Designing a minibinder against a LuxR family regulator

The target is a bacterial two-component transcriptional regulator of the LuxR family.

Target sequence: MIRIMICEDEREAREGFRYLLGLDEEIRVVGAFASAEQLIDSIREVGTPDVVMMDIGLPEMSGIEATRIIHEKWPQINILILTIFEEEEKILSAIQAGASGYVLKNTRPGELTSQIKALYRGGSPISPQIARTLLGELRKEKSPADHVDYNLTPRELDVVKGIIAGYTYREIADRYNISGSTVKKHILHIYKKLNVSSRVEFMKKMYGPNGPLSAL

Starting binder sequence: HLTRRERLRRLIEQYKENFKESKEILEEEIDKIEELLEEAEEEEDDDDDDDDLEEFIEELEEEIEIVEGLINYYKKQKNLAVKKIRKLLEEE

The two are predicted to dock like this:
């Protein structure tokens, strides 16, 4: 049972997404809020969901700012950003703030629930076009002179390549003929060696000005 | 390899197709709700004044409105996105 909170200021969208997601037996909508402030208050009072669906264009506290606050306080929450159109600058800002995935609101109803399940299972539901744009922007911020050896084992490097390629934990496991639990253990070790706690922090460290992939 | 103009035009078609598919899926959901509503209304026609049945009928009617609202929302979002992309095409 995947517990989801929705943050969307437009009533028709908020009610519609609550209904749509509630049709899936694996998904439980535990709250739907018109503002980021209400969402954050609910998390404090009644506990954390597994996933937050966050509209990027909220009126008072923006979805990007809300993402940053939630990720900082509850980094275990998977944040899926929804928007009506691609704005590359906002996509990068949301990922930098800690979003786990980024999809368009015009994503077909069945595909939206599939993306939520993929996110919950350790995937990063970012379209290939968005992923290519993101990797391109990260590479523009290079500084190869200060690379640090993170002492990753060969198996950990294989897992890193899979994460960068956008594979889920299961897909990485299948590709390298290891169990999903083994992949999860490798990811935890990788994150500790890199001193990061999320996929977004990992991507920032890998492609940032002094990261190991900035020279690639 | 597509030019920027060709990518923008393909993006417009993607938004239109996604809306068409989403509308079809949601209209099928409305059809399912309407079948349940028809069945419930046939039970009401037996002059049995059941408050629970009447509440159920009202809930089904509300669900239809909710799904129709979502279709309208998707349509508005598709139109807004297409309009913005066409403006980008004109700036070239």
């Amino acid at each position: 049972m995947i517990r989801i909170m929705i943050c969307e200021d437009e009533r028709e969208a908020r009610e519609g997404f609550r209904y749509l997601l509630g049709l899936d037996e694996e998904i439980r909508v535990v709250g739907a809020f018109a503002s980021a402030e209400q969402l954050i208050d609910s998390i404090r009072e009644v506990g954390t969901p597994d996933v937050v669906m966050m509209d990027i264009g909220l009126p008072e506290m923006s979805g990007i700012e809300a993402t940053r606050i939630i990720h900082e306080k509850w980094p275990q929450i998977n944040i899926l950003i929804l928007t009506i159109f691609e704005e590359e600058e906002k996509i990068l800002s949301a990922i930098q703030a800690g979003a786990s995935g980024y999809v368009l609101k015009n994503t077909r109803p069945g595909e939206l629930t599939s993306q939520i399940k993929a996110l919950y299972r350790g995937g990063s539901p970012i379209s290939p076009q968005i992923a290519r744009t993101l990797l391109g922007e990260l590479r523009k911020e290079k500084s190869p002179a200060d690379h640090v050896d993170y002492n990753l084992t060969p198996r950990e490097l294989d897992v890193v390549k899979g994460i960068i390629a956008g594979y889920t934990y299961r897909e990485i496991a299948d590709r390298y003929n290891i169990s999903g639990s083994t992949v999860k253990k490798h990811i935890l070790h990788i994150y500790k060696k890199l001193n990061v706690s999320s996929r977004v922090e990992f991507m920032k460290k890998m492609y940032g000005p002094n990261g190991p992939l900035s020279a690639l | 390899h597509l030019t920027r103009r060709e990518r923008l035009r393909r993006l417009i078609e993607q938004y239109k197709e996604n809306f068409k598919e989403s509308k079809e899926i949601l209209e099928e959901e409305i059809d399912k709700i309407e079948e349940l509503l028809e069945e419930a209304e046939e039970e009401e026609d037996d002059d049995d004044d059941d408050d629970d049945l009447e509440e159920f009928i009202e809930e089904l009617e509300e669900e239809i409105e909710i799904v129709e609202g979502l279709i309208n929302y998707y349509k508005k979002q598709k139109n807004l996105a297409v309009k913005k992309i066409r403006k980008l095409l004109e700036e070239e």

All structures and binding outcomes described here are computed predictions, not laboratory measurements.

1. Problem: Each variant is built from and compared with the template, the best binder so far, initially the starting sequence. What does the binder mutation L11H do? Solution: Predicted affinity is about unchanged, so the template stays. In the binder's first helix, Leu11 only grazes target Glu86, whereas histidine hydrogen-bonds to it. Binder Ser22 loses contact with target Pro109, which may offset that gain.

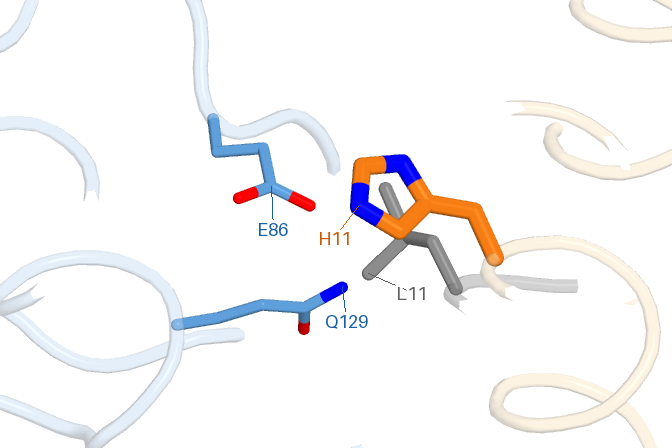
L11H beside target Glu86 and Gln129, with the old side chain in gray, the new one in orange and target residues in blue. The close-ups each come from a single predicted structure, whose polar contacts are dashed; the discussion ignores those that don't recur across predictions.

2. Problem: How does E63L, in the second helix, fare? Solution: It comes out behind in the prediction and is dropped. Glutamate and leucine both rest against target Tyr19, but binder Glu29 stops packing against that ring, so the cost may be indirect.

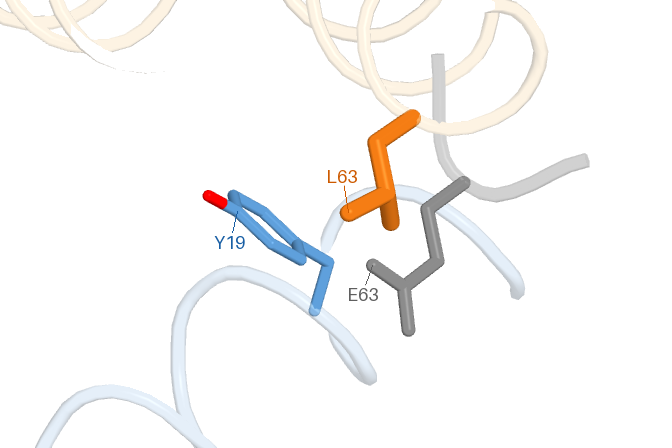
E63L beside target Tyr19.

3. Problem: What follows from Q77R, further along the second helix? Solution: Predicted affinity falls sharply, and the template stands. Binder Gln77 lies against target Ile84, while arginine only brushes target Ile84 and Lys105. A longer, positive side chain may be ill suited to a spot beside a lysine.

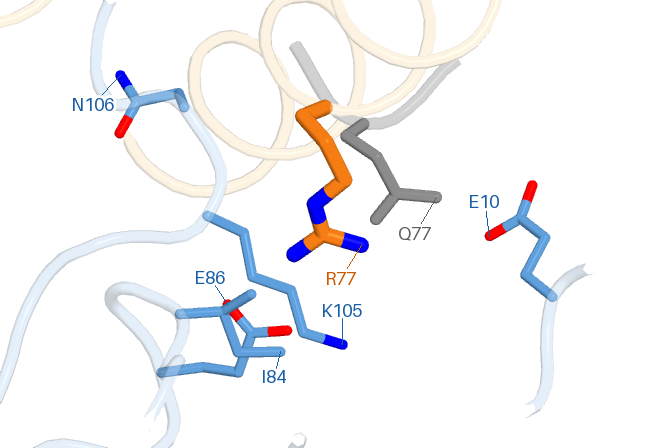
Q77R among target Ile84, Lys105 and Asn106.

4. Problem: What do Y15Q, E29K, E63Y and K76I do together? Solution: They are predicted to destabilize the complex greatly and are discarded. In the template, binder Tyr15 hydrogen-bonds to the backbone of target Ile84, binder Glu29 and Glu63 meet target Tyr19, and binder Lys76 skims target Glu12. The variant cannot be placed reliably on the target, so its contacts offer no explanation.

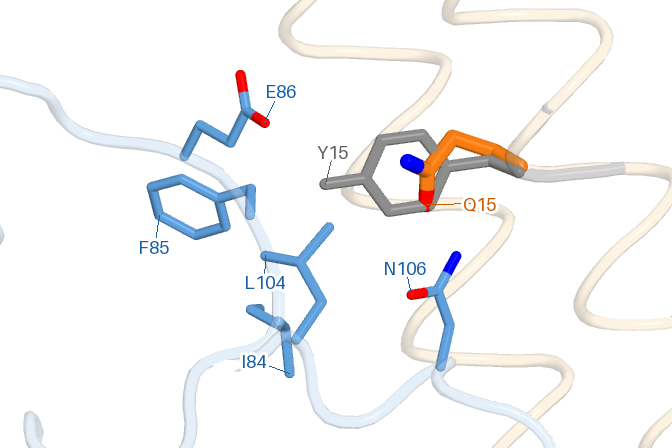
Y15Q near target Ile84 and Asn106, with the variant laid onto the template's pose.

5. Problem: What is the effect of L70K, in the second helix? Solution: The variant is predicted to bind more weakly and is set aside. Binder Leu70 covers target Gly16, Phe17 and Leu20, a nonpolar patch where burying a charge is probably costly. Lysine meets target Leu23 instead, the binder shifts, and its Glu29 loses hold of target Tyr19 and Leu23.

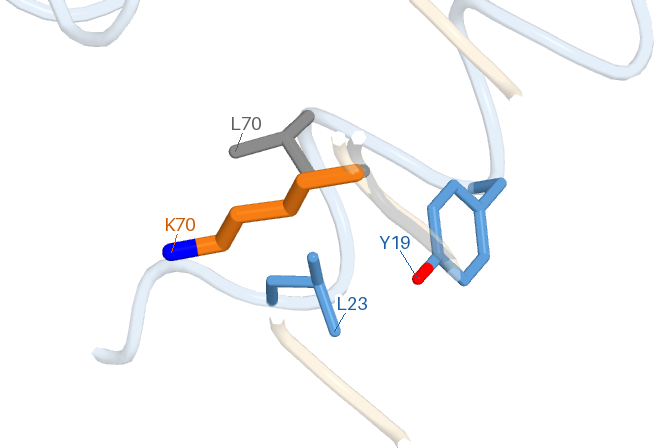
L70K near target Tyr19 and Leu23, with the old binder laid onto the new pose.

6. Problem: How does L70A compare with the template? Solution: It comes out far behind in the prediction, so leucine stays. Alanine just reaches target Gly16 and gives up target Phe17 and Leu20. This suggests that the patch needs bulk as well as nonpolar character.

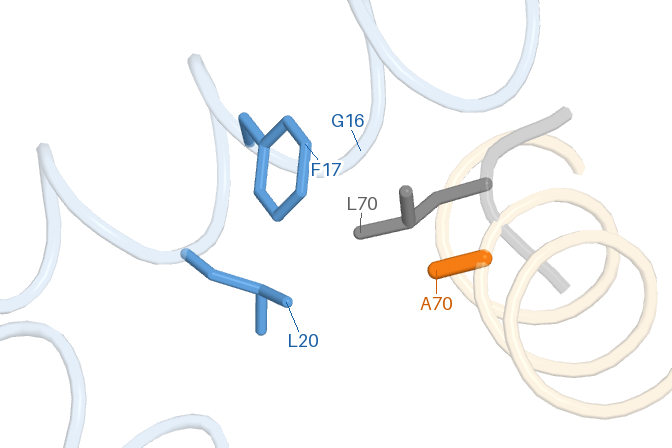
L70A with target Gly16, Phe17 and Leu20.

7. Problem: What happens with L11Y, E21Q, E29D and I66T? Solution: Predicted affinity falls, and none is kept. Binder Tyr11 gains contact with target Phe85 and Gln129, but binder Gln21 trades a salt bridge to target Arg108 for a hydrogen bond. The binder's shorter Asp29 loses the hydrogen bond to target Tyr19, and its Thr66 no longer meets target Glu15. Any of these losses could contribute.

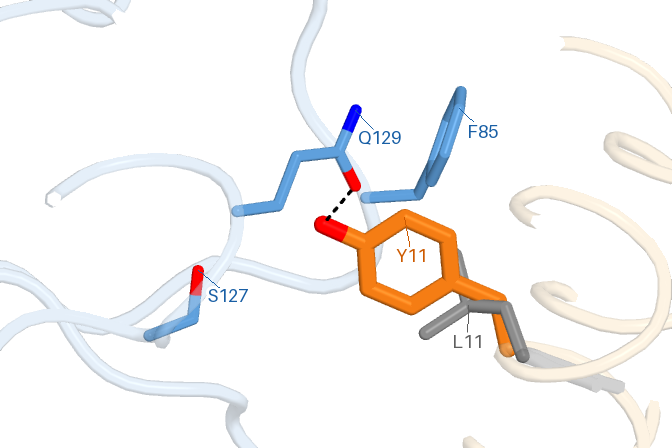
L11Y near target Phe85 and Gln129, with the old binder laid onto the new pose.

8. Problem: What does E29Q do in the first helix? Solution: The prediction is about level, leaving the template as it is. Glutamine preserves the hydrogen bond to target Tyr19 and the contact with target Leu23, so a negative charge here appears dispensable.

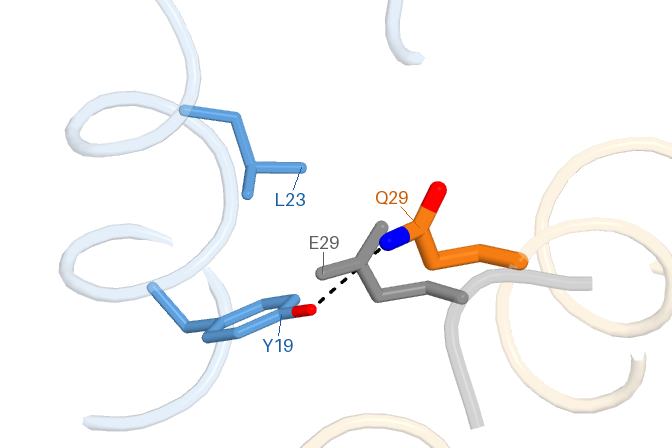
E29Q beside target Tyr19 and Leu23.

9. Problem: How does the complex respond to I66N, in the second helix? Solution: The mutation is predicted to destabilize it severely and is dropped. Binder Ile66 spans target Glu15 and Tyr19, while asparagine retains only the glutamate contact. A polar amide is probably a poor substitute for hydrocarbon against the aromatic ring.

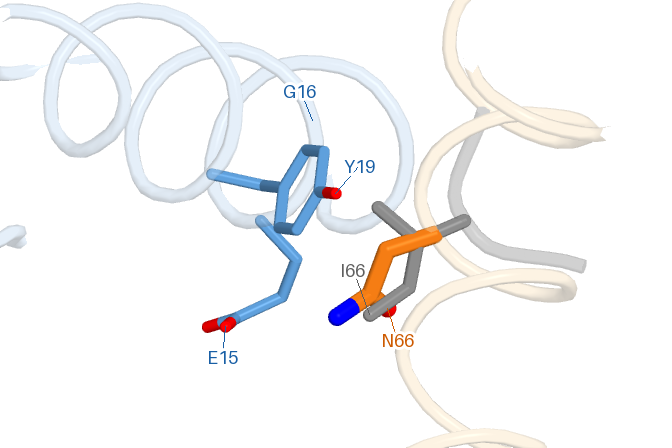
I66N with target Glu15, Gly16 and Tyr19.

10. Problem: What results from L11R, E21Y, L70Q and Y74F? Solution: The variant is predicted to bind far more weakly, and the template holds. A salt bridge forms between binder Arg11 and target Glu86, but the one to target Arg108 disappears. Binder Phe74 contacts target Phe17, where tyrosine met target Asn106. Binder Gln70 loses target Phe17 and brings a polar group to the nonpolar patch, a plausible cause that this variant does not isolate.

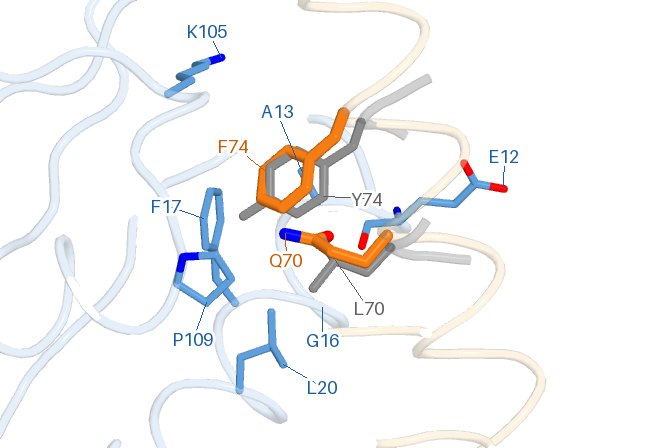
L70Q and Y74F near target Gly16, Phe17 and Leu20.

11. Problem: What does L70F do? Solution: Predicted affinity rises, and this variant becomes the template. Phenylalanine keeps leucine's contacts with target Gly16, Phe17 and Leu20 and extends to target Ala13, so its broad ring probably fills the patch more completely. Binder Tyr74 also gains contact with target Pro109, and binder Lys84 forms a salt bridge with target Glu86.

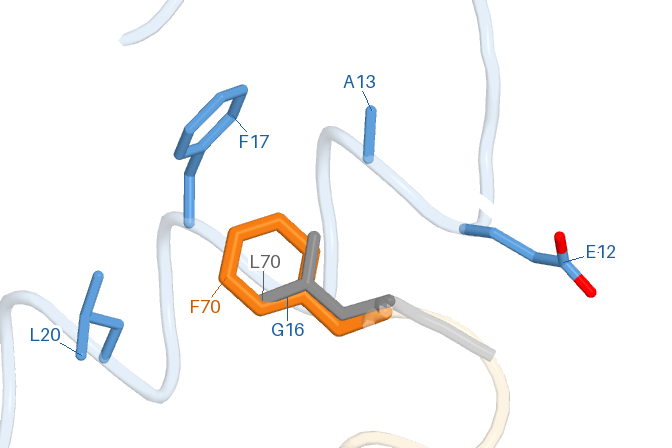
L70F with target Ala13, Gly16, Phe17 and Leu20.

12. Problem: With binder Phe70 in place, how does I33L fare? Solution: It roughly ties in the prediction and is not adopted. Either side chain at this first-helix position makes only glancing contact with target Tyr19, so the difference in branching probably matters little.

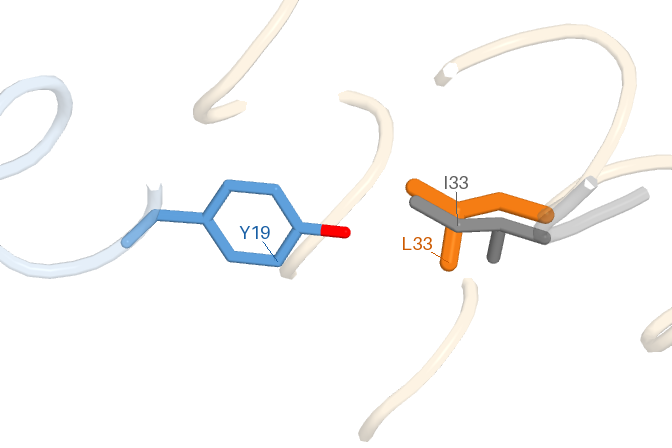
I33L near target Tyr19.

13. Problem: What comes of E29I, I33L, Y73W and Y74S? Solution: Predicted affinity hardly moves, and the template stays. Binder Trp73 keeps target Ala13 and Phe17 while adding target Lys105 and a hydrogen bond to target Glu10. However, binder Ile29 cannot hydrogen-bond to target Tyr19, binder Ser74 has no lasting target contact, and binder Leu33 remains peripheral. Gains and losses may cancel.

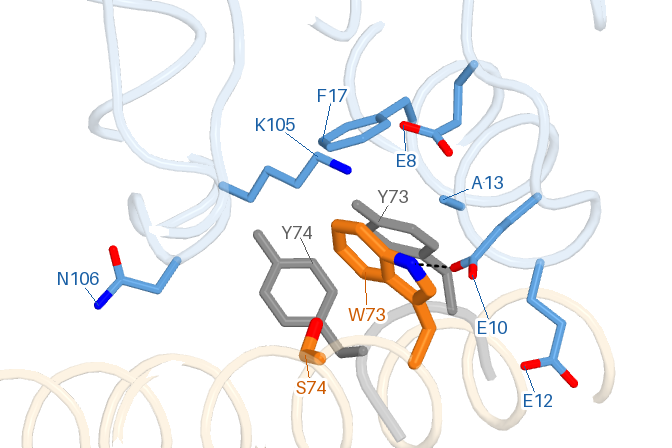
Y73W and Y74S near target Glu10, Phe17, Lys105 and Asn106.

14. Problem: How do E21Q, S22T, F70W and Y73D fare together? Solution: They come out far behind in the prediction and are discarded. The binder sits differently, with its Trp70 on target Leu134, Leu135 and Leu138, its Gln21 and Thr22 around target Ser127 and Pro128, and its Asp73 without a consistent partner. Tryptophan may be too large for the original patch, or the ring at binder position 73 may be missed, but neither is tested alone.

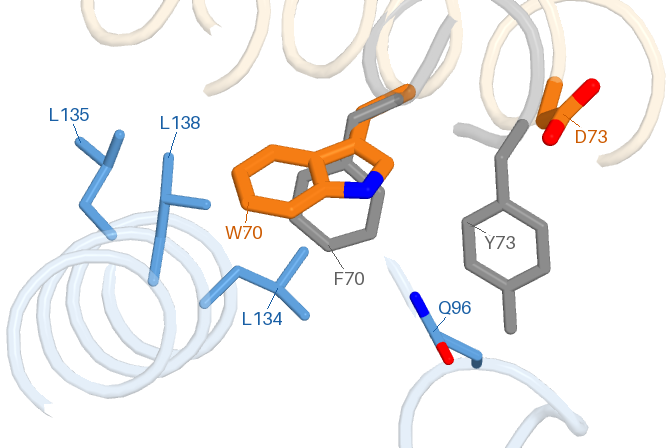
F70W and Y73D with target Leu134, Leu135 and Leu138, the old binder laid onto the new pose.

15. Problem: What is the effect of Q14K, in the first helix? Solution: The variant is predicted to bind about as tightly as the template, which is retained. Neither glutamine nor lysine engages the target consistently here, which fits that outcome.

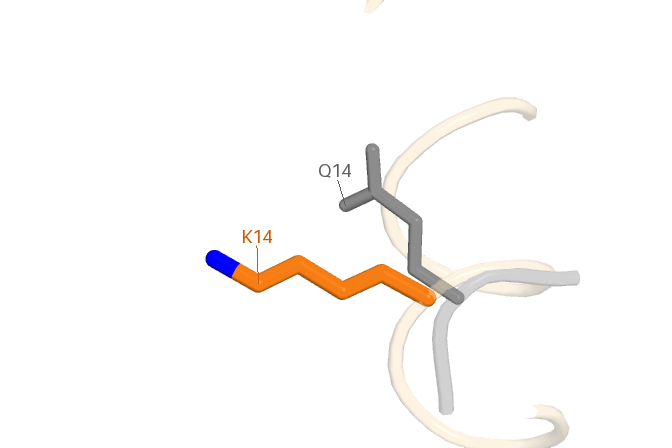
Q14K, with no target residue near enough to draw.

16. Problem: What happens with Y15Q, E63K, Y73W and Y74Q? Solution: The set is predicted to stabilize the complex, and all four mutations join the template. Binder Gln15 hydrogen-bonds to target Asn106 and the backbone of target Ile84, where the template's tyrosine simply leaned on the asparagine. Binder Gln74 keeps tyrosine's hydrogen bond to the target backbone at Thr107 and adds one at Lys105. Binder Trp73 gains target Glu10 and Lys105, while binder Lys63 stays against target Tyr19. The added hydrogen bonds and wider ring may act together, but no mutation can be credited alone.

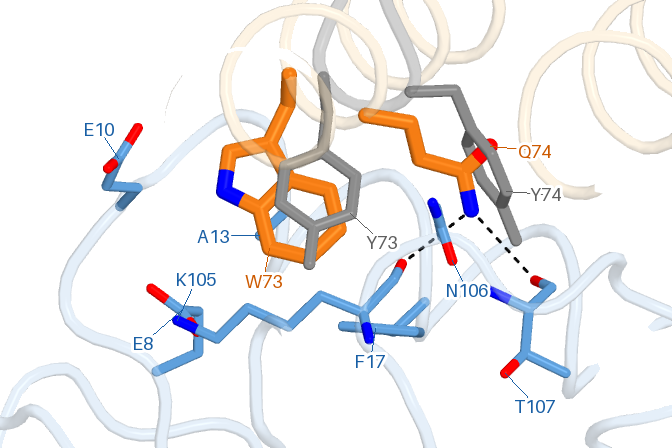
Y73W and Y74Q near target Glu10, Phe17, Lys105, Asn106 and Thr107.

17. Problem: What do L11A, N18T, E29H and Q77M do to this template? Solution: Predicted affinity stays about the same, so none is carried forward. Binder Ala11 gives up only faint contacts, and binder His29 preserves the hydrogen bond to target Tyr19. Binder Thr18 settles against target Asn106 and binder Met77 adds target Ile84, yet these contacts bring no evident net benefit.

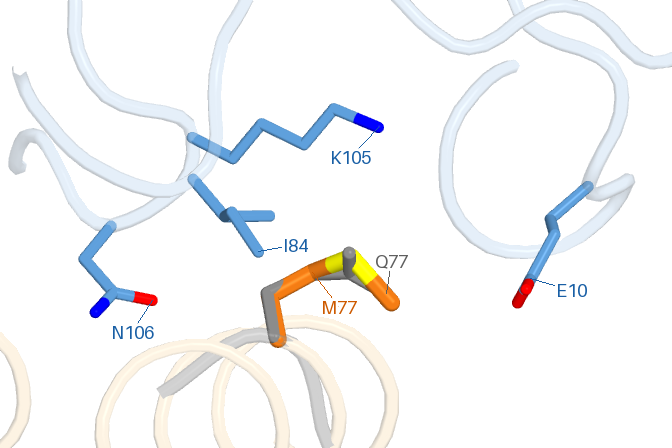
Q77M near target Ile84, Lys105 and Asn106.

The best design overall is variant 16, which carries Y15Q, E63K, L70F, Y73W and Y74Q and is predicted to bind more tightly than the starting binder.

Final binder sequence: HLTRRERLRRLIEQQKENFKESKEILEEEIDKIEELLEEAEEEEDDDDDDDDLEEFIEELEEKIEIVEGFINWQKKQKNLAVKKIRKLLEEE

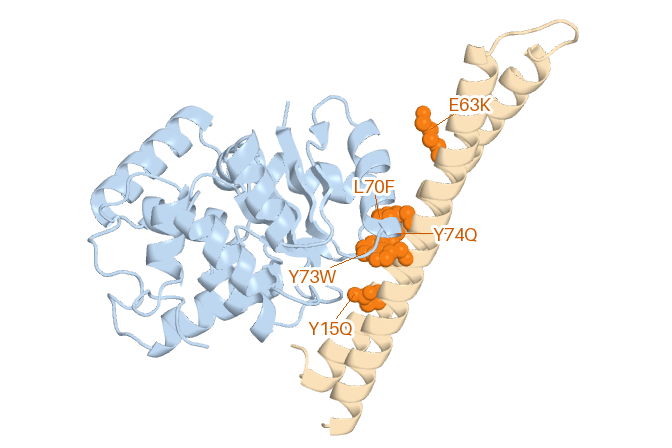
The whole final complex, with the target in pale blue, the binder in pale orange and side chains that differ from the start as orange spheres.

The predictions favor a large nonpolar side chain at binder position 70, covering target Ala13, Gly16, Phe17 and Leu20, with phenylalanine the best of those tried. They also favor isoleucine over asparagine at binder position 66. As a group, and alongside binder Lys63, they favor tryptophan at 73 and glutamines at 15 and 74, whose amides can hydrogen-bond to the target's loops at Ile84 and from Lys105 to Thr107.

Binder position 29 accepts glutamate, glutamine or, in combination, histidine as a hydrogen-bond partner for target Tyr19. In the modelled complex, binder Ile25 and Leu26 cover target Pro109, and binder Ala81, Ile85 and Leu88 meet target Phe85, although no variant tests these nonpolar residues.

The predictions disfavor alanine or lysine at binder position 70, leucine at 63 and arginine at 77, as well as the combination containing F70W and Y73D. Single mutations at the fringe, at binder positions 11, 14 and 33, leave predicted affinity about where it is, even when they add a hydrogen bond.